# Binder replacements against a fimbrial-type adhesion domain-containing protein

The target, from Enterobacteriaceae: MKKKLTCLVFPALLLASSFCAEASTEDQSATLSISGAVVADADALCNISAKASAIYLRGDISNLINLGEVANNMTFVPLTIQGNEACVSQLKEGRFSYKFVGVADSIEGKALANASEGDSAAQGVAIGLFDDEGRPIDINHTVVLASQNRAQGIGFQVVKLNGKVATAGTVHGVLTIDVERL

The starting binder: SFRWVNSAEVTEISRDGDRVRFRLRIKQSLLDENGRVVLRIRPVQEFTAPKGAEFLFYFEDNLLKVEEIR

Modelled complex:
Amino acid sequence: MKKKLTCLVFPALLLASSFCAEASTEDQSATLSISGAVVADADALCNISAKASAIYLRGDISNLINLGEVANNMTFVPLTIQGNEACVSQLKEGRFSYKFVGVADSIEGKALANASEGDSAAQGVAIGLFDDEGRPIDINHTVVLASQNRAQGIGFQVVKLNGKVATAGTVHGVLTIDVERL
Amino acid sequence: SFRWVNSAEVTEISRDGDRVRFRLRIKQSLLDENGRVVLRIRPVQEFTAPKGAEFLFYFEDNLLKVEEIR
């Protein structure tokens, strides 16, 4: 069952309450799909989506790759941009990019820090970020140009932090994907 | 399994005659089985509409839908 939150915008009344209530729905573990109504044909209206129903990170502590190495067992999340004709035109013109933002590891500042806490938390590891070819992406700094013509997305794999002893345990993190116009 | 939770916020940016420009901020969050966020996507879009237009915004199957209300 879908939950709708109605947002009603009145330009003449927006000075103090331009902010509509958040629209929030609970979806089943959906691989996404498409389409929305376009309000104005000349404006680009894009839907950005991640094709993921789950993200599980797996790794044998005795066989972890080091931070900076090419991924060999990553979980890949495809990212797509779709929309009206104006959106597709801007995408073809290279007008969109992805930036991957989060709490960086404290050792090299290149991977997503493990936010898991307590005695069960894995130590000496981080969540490595990778492109579709398994090459490392630097958190907070790497900008990836969006394209319709090739696989785009973000890969995740647990990596060993340089100079640390890795211990088995739980791994958790929050990655934010900022979609930027160029 | 994991689930998507989505929200949108609309703000007025500017006015030009009978046209009003809005900024639509979208937040799509993937939550794990314990309800913790693991991934966010934060697109920002702008669109223009006639003065006095009314709109309904909602998410269906992780897609933003926009309908004009009279």

All structures and binding outcomes here are computed predictions, not laboratory measurements.

## Leu39→Arg, Asp61→Gly and Leu63→Ile

The binder's Leu39, in its third strand, rests against target Ile55, Leu175 and Ile177. Its Leu63 meets target Ser33 and Asn47, while loop residue Asp61 has no lasting partner. Would you expect these replacements to destabilise the complex?

Yes, it is likely greatly destabilised, and the mutant cannot be placed reliably. Arginine's charge plausibly clashes with the hydrophobic patch, though its effect is not isolated. The starting binder remains the current lead.

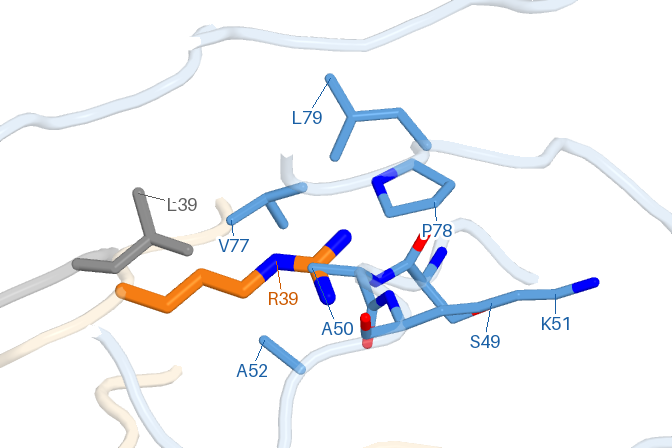
Leu39→Arg overlaid on the earlier pose near target Ala50, Val77 and Leu79, with the old side chain gray, the new orange and target residues blue. Each close-up shows one of several predicted models, with close polar atoms joined by dashes; some don't hold up in repeat predictions, and the text doesn't count them.

## Glu54→Tyr and Lys65→Leu

Binder Glu54, in the fourth strand, touches target Leu8; Lys65, in the fifth, makes no consistent contact. Might this mutant be expected to bind more poorly?

Yes, far poorer binding is expected, and it is dropped. Its position on the target is uncertain, so contacts offer no explanation.

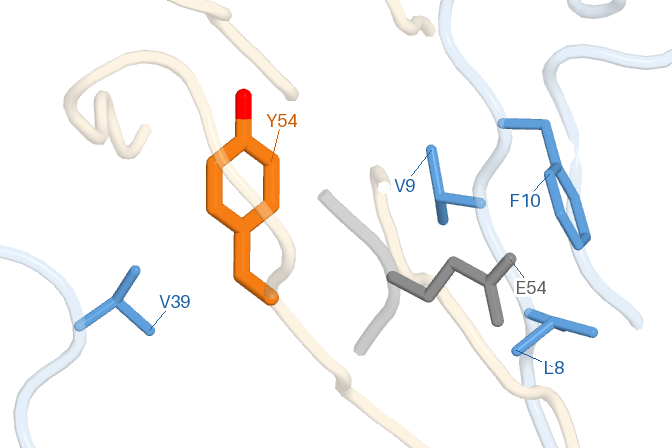
Glu54→Tyr overlaid on the earlier pose near target Leu8, Val9 and Phe10.

## Arg40→Thr, Pro43→Tyr and Leu63→Ile

Binder Arg40 pairs its backbone with target Leu175 and Ile177 and touches Thr176. Binder Pro43 meets target Ile48, and Leu63 meets target Ser33 and Asn47. Is this mutant predicted to be a poorer binder than the current lead?

No, a better one, and it becomes the current lead. Thr40 and Tyr43 keep their predecessors' partners, while Ile63 moves to target Ala30 and Thr31 as the binder shifts. Threonine and tyrosine both suit β-strands, whereas proline interrupts them, so the third strand may pair more readily. No single replacement can be credited.

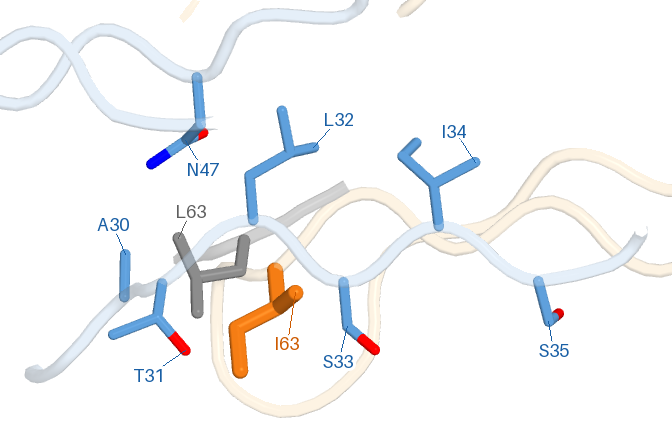
Leu63→Ile with target Ala30, Thr31, Ser33 and Asn47.

## Phe55→Ser

Binder Phe55, in the fourth strand, has no regular partner on the target. Does the model have the serine mutant binding less well?

No, about as well, and the current lead stays. Ser55 forms backbone hydrogen bonds with target Ser33 and Ile34, but binder Phe47 leaves target Asp43. Gains and losses may cancel.

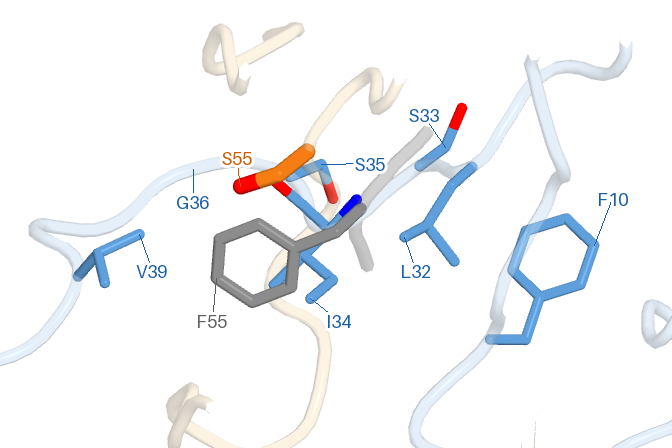
Phe55→Ser with target Ser33 and Ile34.

## Lys51→Tyr

Binder Lys51 sits in a loop without a settled target contact. True or false: tyrosine here is predicted to favor binding.

False; binding should be about unchanged, and lysine stays. Tyr51 pairs its backbone with target Ser35 and Gly36, but binder Arg21 loses its salt bridge to target Asp43, perhaps offsetting the gain.

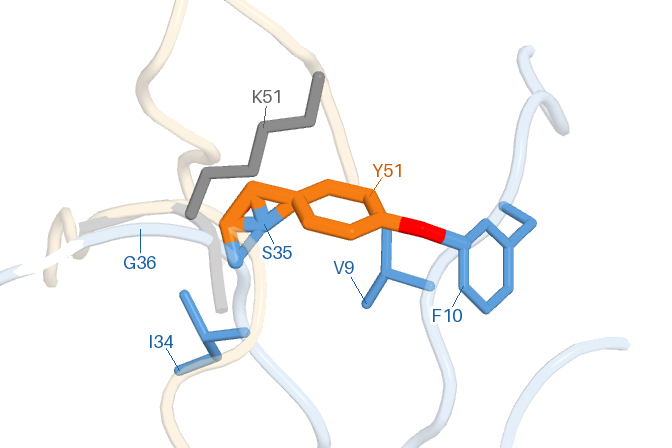
Lys51→Tyr near target Ser35 and Gly36, with the old binder overlaid on the new pose.

## Gln45→Asn

Binder Gln45, in the third strand, touches target Leu45 and Cys46 and hydrogen-bonds to the Cys46 backbone. Would you expect shortening it to destabilise the complex?

No, the complex is likely stabilised, making this the current lead. Asn45 keeps those contacts and adds a hydrogen bond to target Arg181, although that bond does not persist in later models. Binder Tyr43 also gains target Asn47, and binder Phe47 gains target Leu45. The shorter amide may let the strand settle closer.

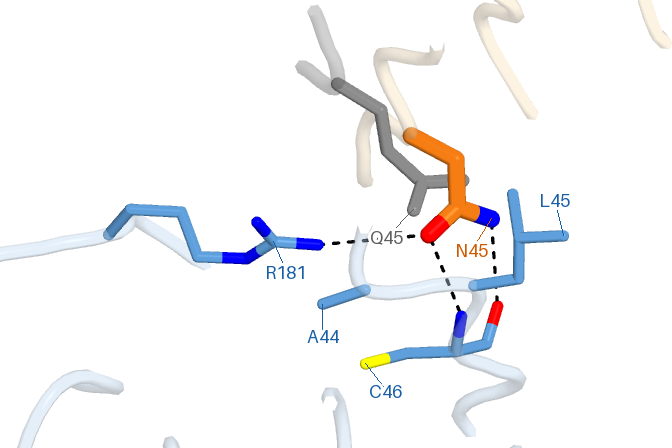
Gln45→Asn with target Leu45, Cys46 and Arg181.

## Leu39→Phe

Binder Leu39 still lies against target Ile55, Leu175 and Ile177. Might phenylalanine be expected to weaken binding?

Yes, poorer binding is expected, so leucine stays. The ring reaches target Ala50, Val77, Ile154 and Phe156 but loses Leu175, and binder Ile41 parts from target Ile177. Its bulk probably disturbs the strand's fit despite the added contacts.

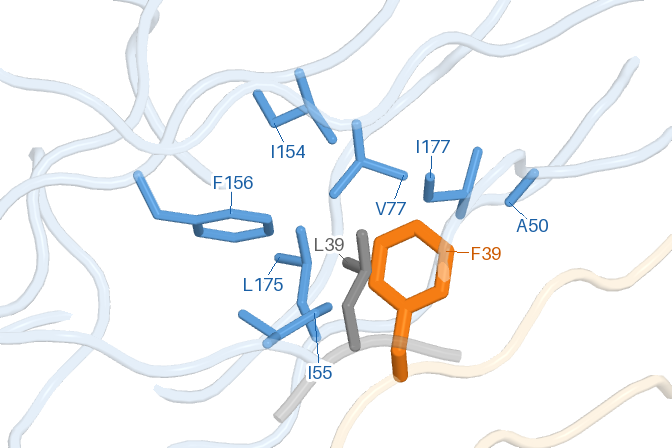
Leu39→Phe with target Ile55, Val77, Phe156, Leu175 and Ile177.

## Phe2→Leu

Binder Phe2, in the N-terminal loop, covers target Ala54, Ile55 and Tyr56. Is the leucine mutant a poorer binder in the prediction?

Yes, a poorer one, and it is set aside. Leu2 reaches only target Ser53 and Ala54, and binder Trp4, Leu30 and Glu33 lose contacts nearby. A broad ring seems needed to span this surface.

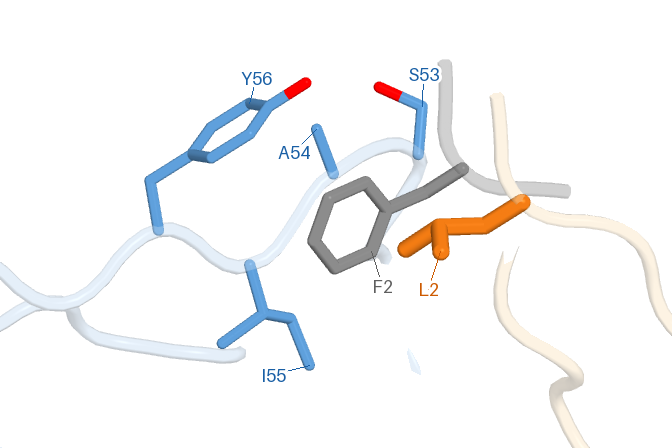
Phe2→Leu with target Ser53, Ala54, Ile55 and Tyr56.

## Phe2→Trp and Glu68→Arg

Binder Phe2 spans target Ala54 to Tyr56, while Glu68, in the fifth strand, grazes target Gly36 to Val38. Is this mutant modelled as binding less well?

No, it should bind better, and it becomes the current lead. Trp2 keeps all three partners and hydrogen-bonds to target Tyr56, while binder Glu33 loses its own bond there. Arg68 finds no stable partner. The indole, offering both breadth and a hydrogen-bond donor, is the likelier cause, but is not tested alone.

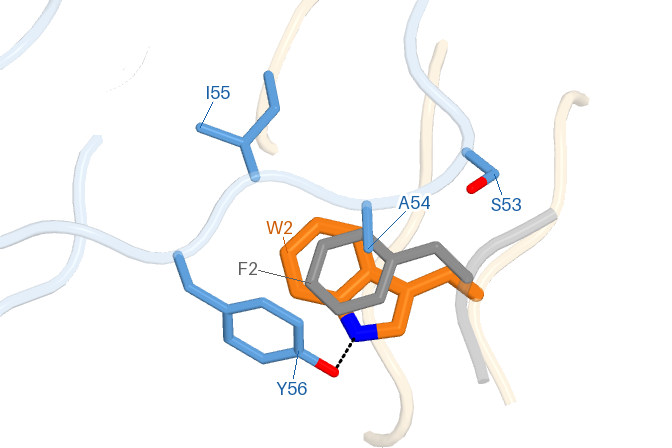
Phe2→Trp with target Ala54, Ile55 and Tyr56.

## Val5→Lys and Arg42→Leu

Binder Val5, in the first strand, has no steady partner. Binder Arg42 touches target Thr176, pairs its backbone with Ile177 and Val179, and forms a salt bridge with Asp178. True or false: these replacements are predicted to favor binding.

False; they should disfavor it, and neither is kept. Lys5 gains a salt bridge to target Glu26, but Leu42 pairs with target Leu175 and Ile177, two residues back, and binder Trp2 slides to target Leu57 and Arg58. Losing the Asp178 salt bridge may let the strand slip.

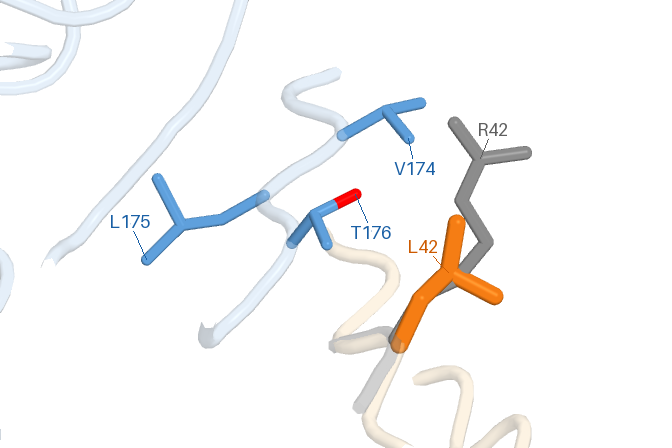
Arg42→Leu near target Val174, Leu175 and Thr176, with the old binder overlaid on the new pose.

## Ile41→Gln and Thr48→Lys

In the binder's third strand, Ile41 nestles among target Ile48, Ser49, Ala50 and Ile177, and Thr48 hydrogen-bonds through its backbone to target Asp43. Would you expect these replacements to destabilise the complex?

Yes, it is likely severely destabilised, and the current lead stands. No dependable binding mode emerges. A polar amide in that hydrophobic site is a plausible cause, though Lys48 may contribute.

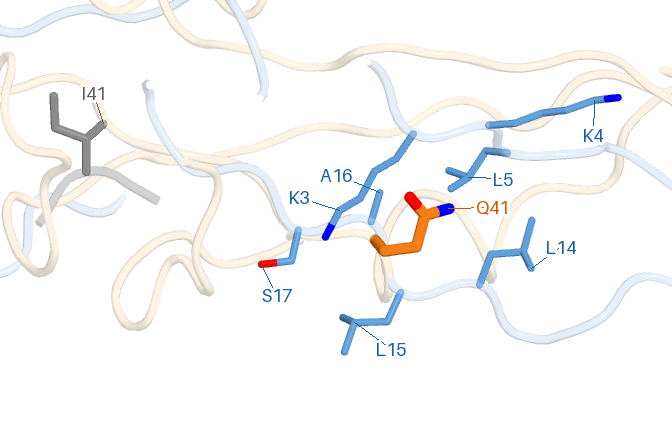
Ile41→Gln overlaid on the earlier pose near target Lys4, Leu5, Leu14 and Leu15.

## Leu39→Tyr and Ala49→Leu

Binder Leu39 contacts target Ile55, Leu175 and Ile177; Ala49, further along the strand, has no consistent contact. Might this mutant be expected to bind more poorly?

Yes, much poorer binding is expected, and it is discarded. Tyr39 adds target Ala50 and Val77, and Leu49 finds no partner, but binder Trp4, Leu30 and Thr40 each lose a contact. As with phenylalanine, the ring may be too bulky.

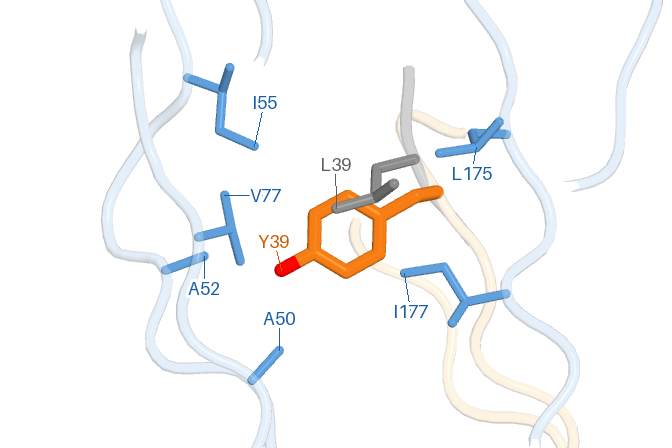
Leu39→Tyr with target Ala50, Ile55, Val77, Leu175 and Ile177.

## Arg36→Tyr, Ile41→Met and Glu67→Ala

Binder loop residue Arg36 leans on target His172, and Ile41 meets target Ile48 to Ala50 and Ile177. Binder Glu67 has no lasting contact. Is this mutant predicted to be a poorer binder?

Yes, a poorer one, so the current lead holds. Tyr36 loses target His172, Met41 trades target Ser49 for Leu79, and Ala67 stays unengaged. The lost contact or methionine's flexibility could be responsible.

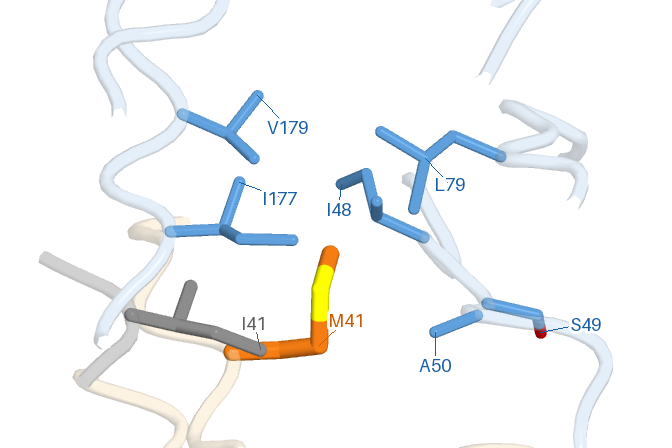
Ile41→Met with target Ile48, Ser49, Ala50, Leu79 and Ile177.

## Asn45→Val

Binder Asn45 touches target Leu45 and Cys46 and hydrogen-bonds to the latter's backbone. Does the valine mutant bind less well in the model?

Yes, less well, and asparagine stays. Val45 retains only target Leu45, probably because its side chain cannot hydrogen-bond.

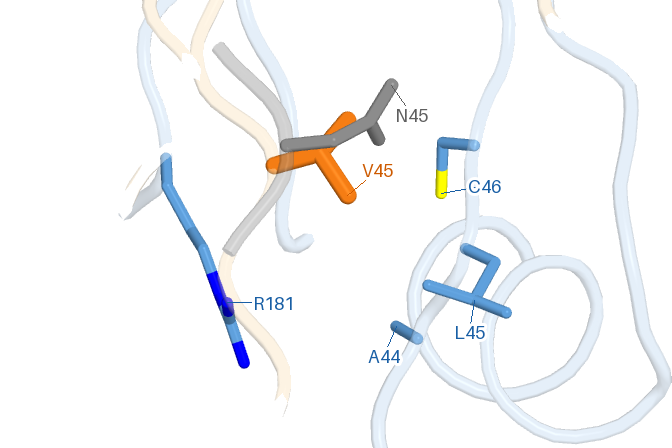
Asn45→Val with target Leu45 and Cys46.

## Val20→Asn, Asn45→Tyr and Ala53→Ile

Binder Asn45 engages target Leu45 and Cys46, while strand residues Val20 and Ala53 have no regular target partners. True or false: these replacements are predicted to favor binding.

False; they should strongly disfavor it, and none is kept. Tyr45 abandons target Cys46 to hydrogen-bond with the Ala44 backbone, and binder Arg21 loses its salt bridge. Tyrosine may be too large here. Asn20 and Ile53 remain unengaged but could disturb the binder's fold.

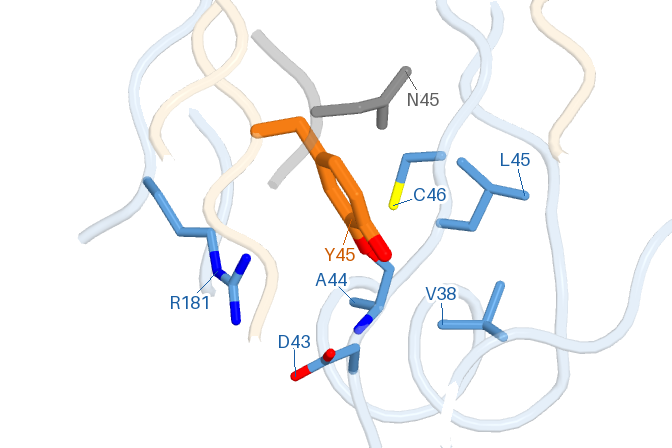
Asn45→Tyr with target Ala44, Leu45 and Cys46.

## Val5→Met, Val10→Tyr and Arg42→Tyr

In the binder's first strand, Val5 lacks a steady contact and Val10 brushes target Leu13 and Leu14. Binder Arg42 holds target Thr176 to Val179, including the Asp178 salt bridge. Would you expect these replacements to destabilise the complex?

Yes, it is likely greatly destabilised, and the mutant is dropped. Met5 finds no partner and Tyr10 only skims target Leu32. Tyr42 slips back to pair with target Leu175 and Ile177, displacing the binder much as Leu42 does. This suggests that arginine sets the strand's register, though both mutants carry other replacements.

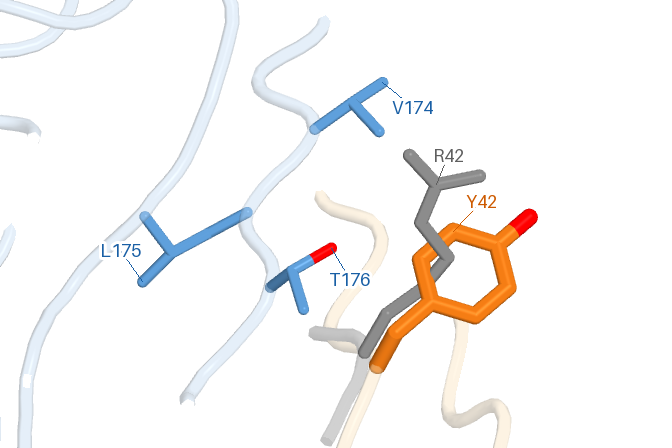
Arg42→Tyr near target Val174, Leu175 and Thr176, with the old binder overlaid on the new pose.

## What the predictions favor

The best design carries Phe2→Trp, Arg40→Thr, Pro43→Tyr, Gln45→Asn, Leu63→Ile and Glu68→Arg. It has a confidently modelled interface and is predicted to bind far better than the starting binder.

Its sequence: SWRWVNSAEVTEISRDGDRVRFRLRIKQSLLDENGRVVLTIRYVNEFTAPKGAEFLFYFEDNILKVERIR

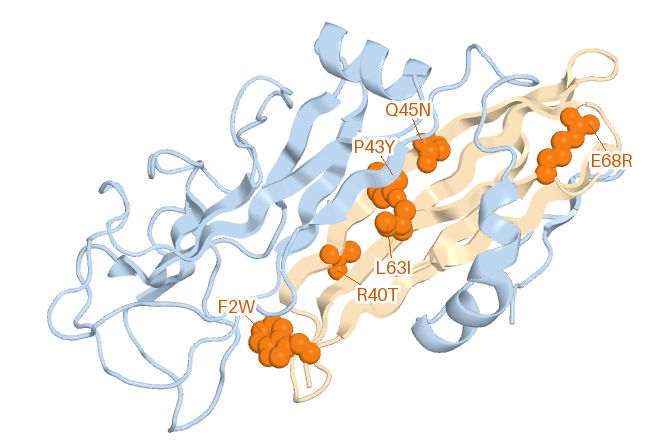
The final complex, with the target pale blue, the binder pale orange and side chains differing from the start as orange spheres.

The predictions favor a binder whose third strand pairs with target Leu175 to Val179. Along it, they favor aliphatic leucine at 39 and isoleucine at 41 against the target's hydrophobic residues, strand-friendly residues at 40 and 43, arginine at 42 facing target Asp178, and a short amide at 45 for the target's Cys46 backbone. Binder position 2 suits a broad aromatic ring over target Ala54 to Tyr56.

They disfavor rings at binder position 39, leucine at 2 and valine at 45. Mutants with a charge at 39, a polar residue at 41 or no arginine at 42 also fare worse, though always alongside other replacements. Extra backbone pairing from positions 51 and 55 brings no predicted gain.